The binder covers a largely hydrophobic stretch of β-sheet, along with neighbouring loops and helices, on a SAM-dependent methyltransferase from Streptomyces. In the starting design, the binder's second strand pairs with a target strand while its two helices rest against the sheet. Every structure and binding outcome here is a computational prediction, and none has been measured.

Target sequence: MHMPFEDASFDVVYAFEAICHTADKDRTHAEIARVLKPGGISIGYEWLADDGLTTEEAHRLIEPVCRYYALPHLATPAQLAGQLRRVGFTDIVVGDTEATGDLTSTWDFLDELAALGEQLDDSPVRKFMVQGARALTRAAREGAFLIDFWEARKPETPPSA

Starting binder: GFEIKEYELSPSQFEVLLEIIDKFSGKKSRTKSIRAVFEVDDDDDDDDEEVKEIVSGNSMLLIRKQDDGKFKVEKKSFIPN

Each design makes one or more swaps in the incumbent, the best binder so far, and is compared with it.

Problem: Binder G26, in a loop, has no lasting contact with the target, while F78, on the third strand, lies against target M1, A18, H21 and T22. What does G26A/F78L do?

Solution: The design ranks about the same, and the incumbent stays. A26 makes no lasting contact either, and L78 keeps only target H21. Binder N58 also loses its backbone hydrogen bond to target F16. The wider reach of the phenylalanine ring appears dispensable, at least in this pairing.

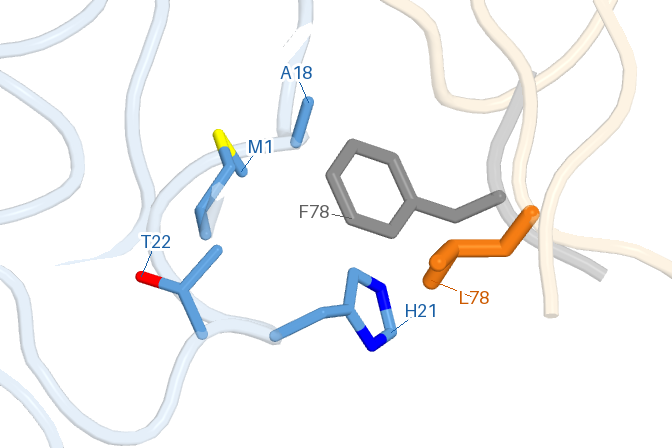
F78L is shown with the old side chain in gray, the new one in orange, and target M1, A18, H21 and T22 in blue. Only one of the repeated predictions is pictured each time, with dashes for its possible hydrogen bonds; a bond that most other predictions lack is treated as absent in the text.

Problem: Binder V37, on the second helix, touches target I41, and K65, on the second strand, hydrogen-bonds through its backbone to target D11. How does V37I/K65A fare?

Solution: The ranking hardly moves, so neither swap is kept. I37 still meets target I41, and A65 retains the bond to D11, which makes sense for an interaction that does not use the side chain.

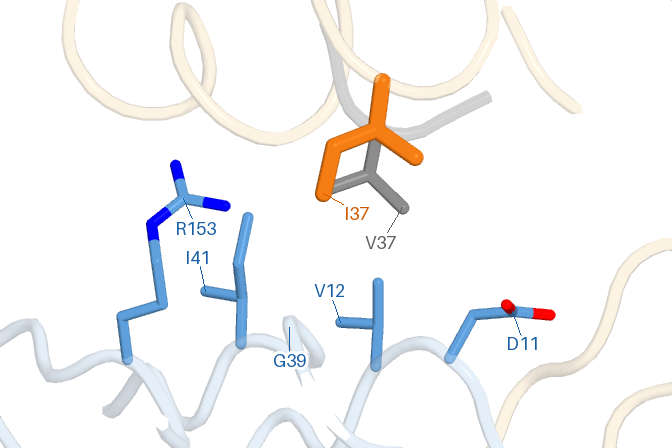
V37I is shown with target D11, V12, G39, I41 and R153.

Problem: Binder V55, in a loop, rests on target F16, and E74, on the third strand, lies across target F5 and F10. What follows from V55S/E74D?

Solution: This design is expected to be a far weaker binder and is dropped. It cannot be placed reliably on the target, so there are no new contacts to read. Serine removes a hydrophobic partner for an aromatic ring, and aspartate offers a shorter carbon chain than glutamate. Either change, or both, could be responsible.

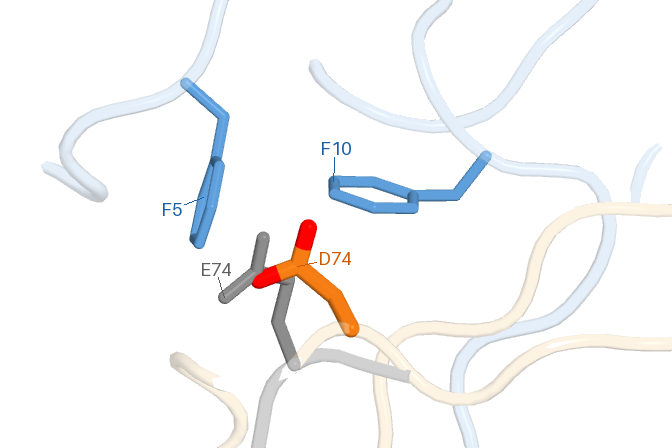
E74D is shown beside target F5 and F10.

Problem: Binder I21, on the first helix, touches target Y14, and L61, on the second strand, pairs backbone to backbone with that same tyrosine. Where does I21L/L61R rank?

Solution: It ranks worse, and the incumbent holds. Both contacts with target Y14 survive, although binder N58 loses its backbone bond to target F16. That bond also disappears with G26A/F78L at no evident cost, so it is a poor explanation. A charged arginine may sit badly near the target's aromatic rings, but its effect cannot be separated from that of I21L.

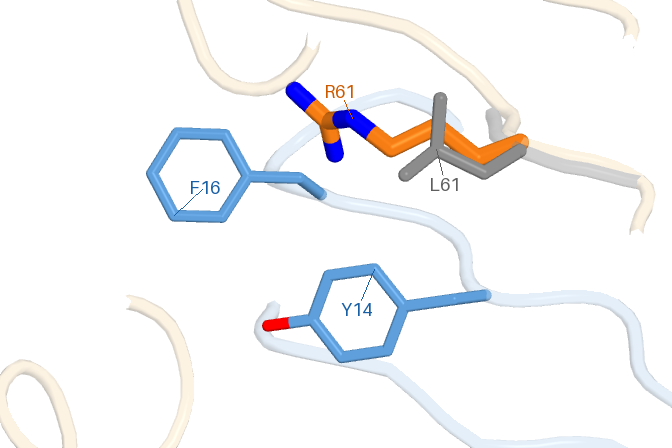
L61R is shown beside target Y14 and F16.

Problem: Binder L62, on the second strand, nestles among target M3, F5, F10 and V13. What happens with L62V?

Solution: The design ranks far worse and is discarded. No dependable binding arrangement emerges. Valine is shorter than leucine and branches at the β-carbon, right beside the backbone, so it probably cannot fill this hydrophobic pocket.

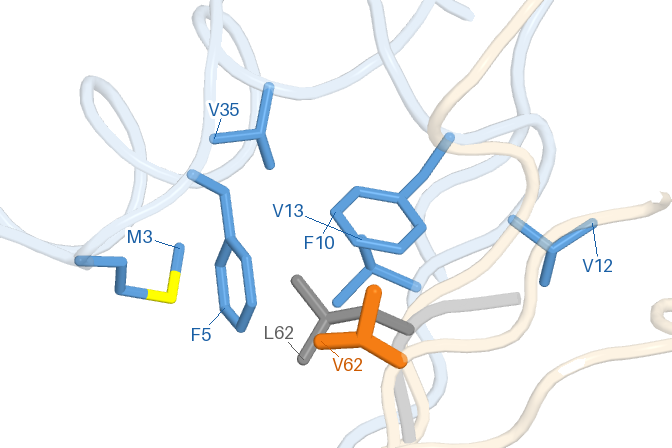
L62V is laid onto the earlier design's pose, among target M3, F5, F10, V12, V13 and V35.

Problem: Binder V37 meets target I41 from the second helix. What does V37L do on its own?

Solution: It is expected to be a stronger binder and becomes the incumbent, carrying L37 forward. Leucine still touches target I41, so the contacts alone do not explain the gain. Its branch lies farther from the backbone than that of valine or isoleucine, which may allow a closer fit. Isoleucine, tried only alongside K65A, brings no such gain.

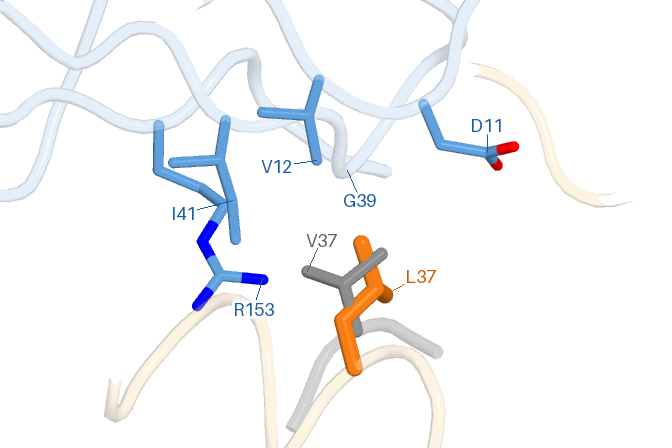
V37L is shown with target D11, V12, G39, I41 and R153.

Problem: In this incumbent, binder K27 touches target A99 from a loop, and K65 has its backbone bond to target D11. What comes of K27E/K65R?

Solution: The result is roughly a tie, and neither swap is adopted. E27 has no persistent target partner, while R65 preserves the backbone bond. Elsewhere, the binder's first helix gains contact with target Y45, while binder V55 and N58 lose contacts with target F16. These shifts may offset one another.

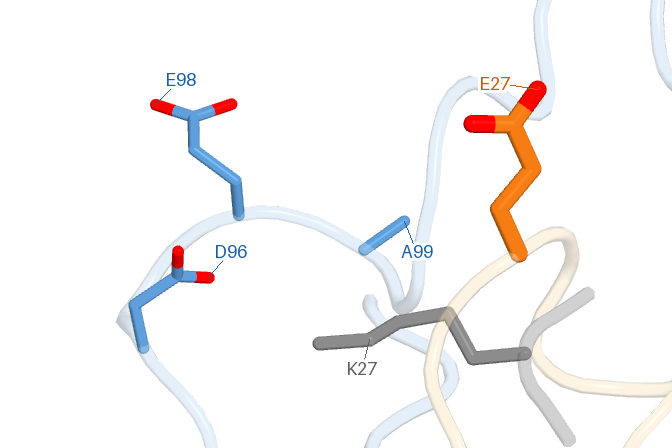
K27E is shown near target D96, E98 and A99.

Problem: Binder L62 occupies the pocket lined by target M3, F5, F10 and V13. How does its isomer do, in L62I?

Solution: A far weaker binder is expected, and the swap is rejected. As with valine, the binder has no reliable placement. Isoleucine matches leucine in size, so lost volume cannot account for both results. The β-branch shared by valine and isoleucine more likely puts bulk near the backbone, where it fits this pocket poorly.

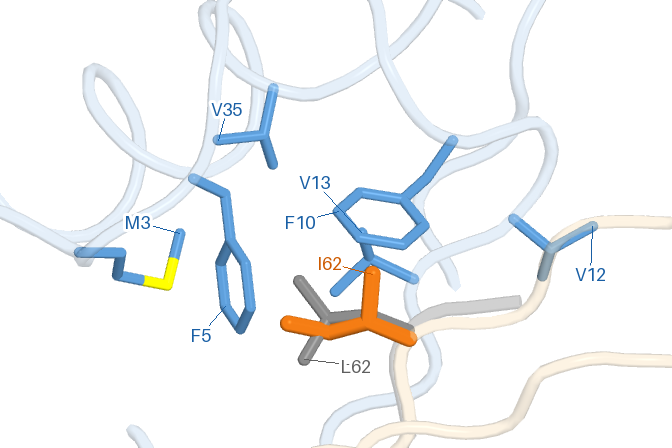
L62I is shown among target M3, F5, F10, V12, V13 and V35.

Problem: Binder L62 contacts target M3, F5, F10 and V13, and binder K76, on the third strand, also leans on M3. What is the effect of L62F/K76M?

Solution: The design ranks better, and both swaps join L37 in the new incumbent. F62 keeps leucine's partners and also reaches target V35, while M76 stays on target M3. Binder I21, I34 and L37 pick up target F16, Y14 and D11, respectively, though binder L61 loses its packing against Y14. Phenylalanine has no β-branch and plausibly fills the pocket more deeply, and methionine may suit its nonpolar neighbour better than lysine does. The credit belongs to the pair, since neither swap is tested alone.

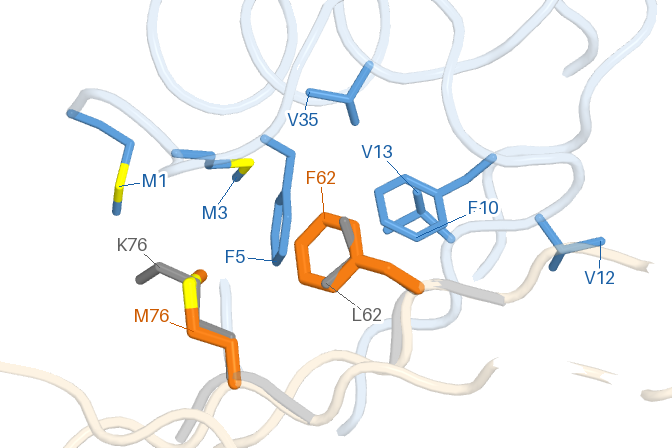
L62F/K76M is shown with target M1, M3, F5, F10, V12, V13 and V35.

Problem: Binder S25, on the first helix, sits against target F149. What does S25T change?

Solution: It ranks about level with the incumbent, which stays. T25 touches target Y45 in place of F149, and binder K27 gains target T100. Trading one aromatic neighbour for another seems to bring little net benefit.

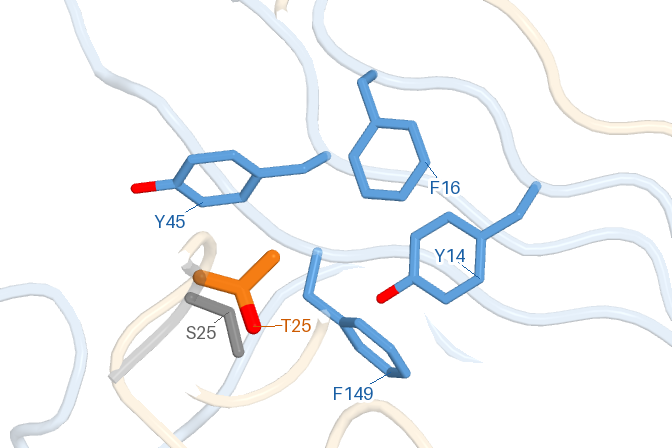
S25T is shown with target Y14, F16, Y45 and F149.

Problem: Binder S25 still sits against target F149, while S77, on the third strand, has no regular target partner. What about S25T/S77T?

Solution: Again there is no clear difference, and both serines remain. T25 shifts to target Y45 as before, and T77 makes no lasting contact, so its added methyl group probably has little to act on.

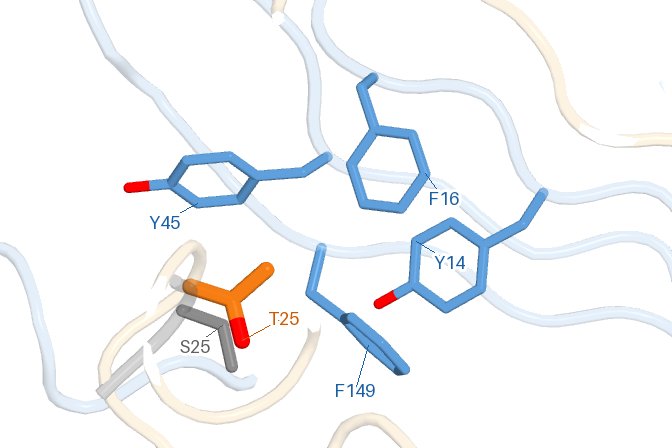
S25T, from the S25T/S77T design, is shown with target Y14, F16, Y45 and F149.

Problem: Binder E74 lies across the rings of target F5 and F10. How does E74Y compare?

Solution: Predicted binding is about unchanged, so E74 stays. Tyrosine touches the same rings, which suggests that the negative charge is unnecessary. Sufficient reach may matter more, although the shorter aspartate is seen only together with V55S.

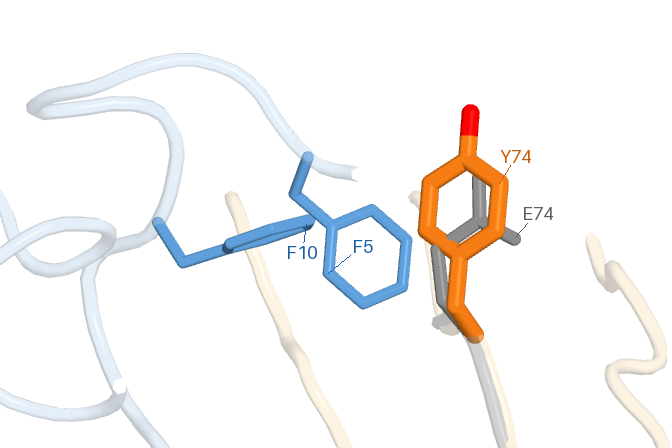
E74Y is shown beside target F5 and F10.

Problem: Binder K27 now only grazes target E98 and A99 from its loop. What does K27L bring?

Solution: The design ranks much like the incumbent and is set aside. L27 settles against target Y45, L103 and I147. These are suitable partners for a leucine, and the contacts do not explain why they yield no gain.

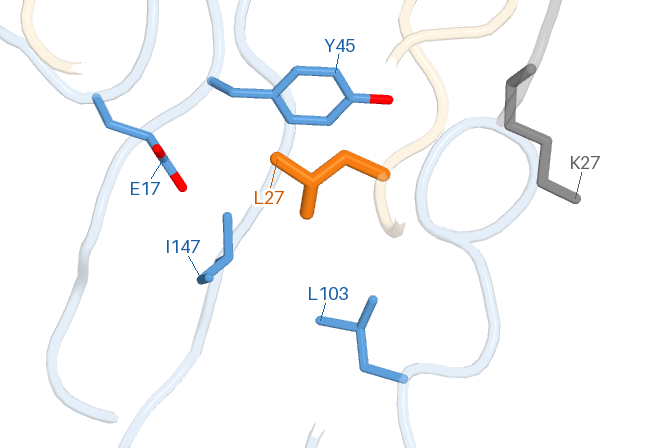
K27L is shown with the old binder laid onto the new pose, near target E17, Y45, L103 and I147.

Problem: Binder R30, on the second helix, forms a salt bridge with target D96 and rests on target F149. What happens with R30Q?

Solution: The ranking holds roughly steady, and the incumbent is retained. Q30 loses the salt bridge but keeps target F149, and binder I34 gains target I43. The bridge may be worth little, as is common where water competes for charged groups.

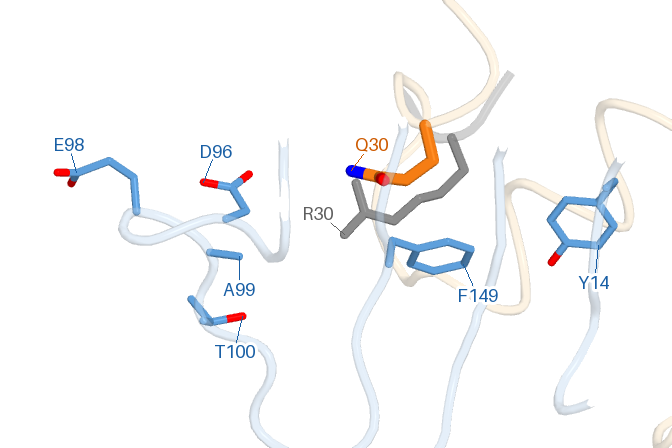
R30Q is shown with target Y14, D96, E98, A99, T100 and F149.

Problem: With binder R30 still engaging target D96 and F149, where does the shorter amide of R30N land?

Solution: It too is expected to bind about as well as the incumbent, and it is not kept. N30 touches target F149 without the salt bridge, supporting the inference that this position needs neither arginine's charge nor its length.

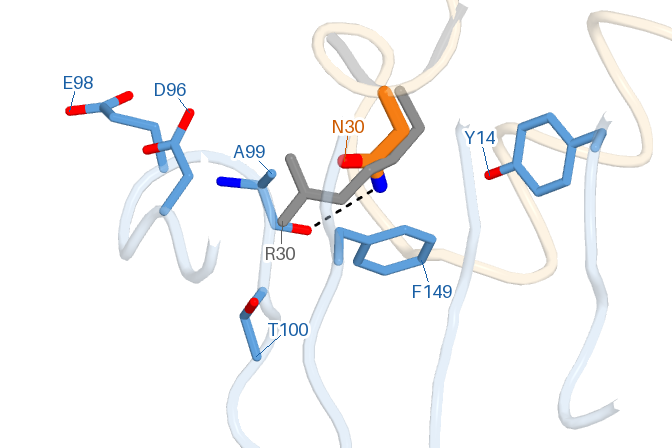
R30N is shown with target Y14, D96, E98, A99, T100 and F149.

The best design overall is V37L/L62F/K76M, which ranks better than the start and has a confidently predicted interface.

Final binder: GFEIKEYELSPSQFEVLLEIIDKFSGKKSRTKSIRALFEVDDDDDDDDEEVKEIVSGNSMLFIRKQDDGKFKVEKMSFIPN

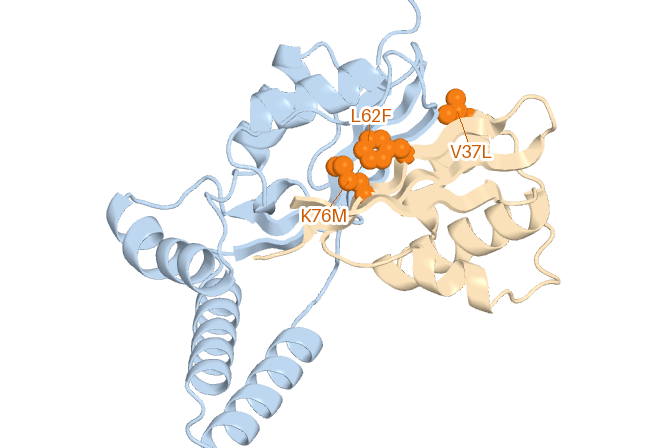
The whole final complex is shown with the target in pale blue, the binder in pale orange, and the side chains that differ from the start as orange spheres.

The predictions favor a binder whose strand, from N58 to K65, forms backbone hydrogen bonds with target D11, V12, Y14 and F16, with hydrophobic side chains packed around it. Binder position 62 is the most clearly sensitive of those tried. It calls for leucine, or phenylalanine as tested with M76, in the pocket of target M3, F5, F10 and V13. At binder position 37, leucine is the preferred partner for target I41. Binder positions 25, 27, 30, 65 and 78 tolerate the swaps tried without gaining from them, as does position 74 with tyrosine.

Above all, the predictions disfavor β-branched valine or isoleucine at binder position 62. They also count against V55S/E74D and, less heavily, I21L/L61R. Although those swaps are not isolated, the cautious choice is to keep binder positions 55 and 61 hydrophobic beside target F16, isoleucine at 21, and a side chain at 74 long enough to lie across target F5 and F10.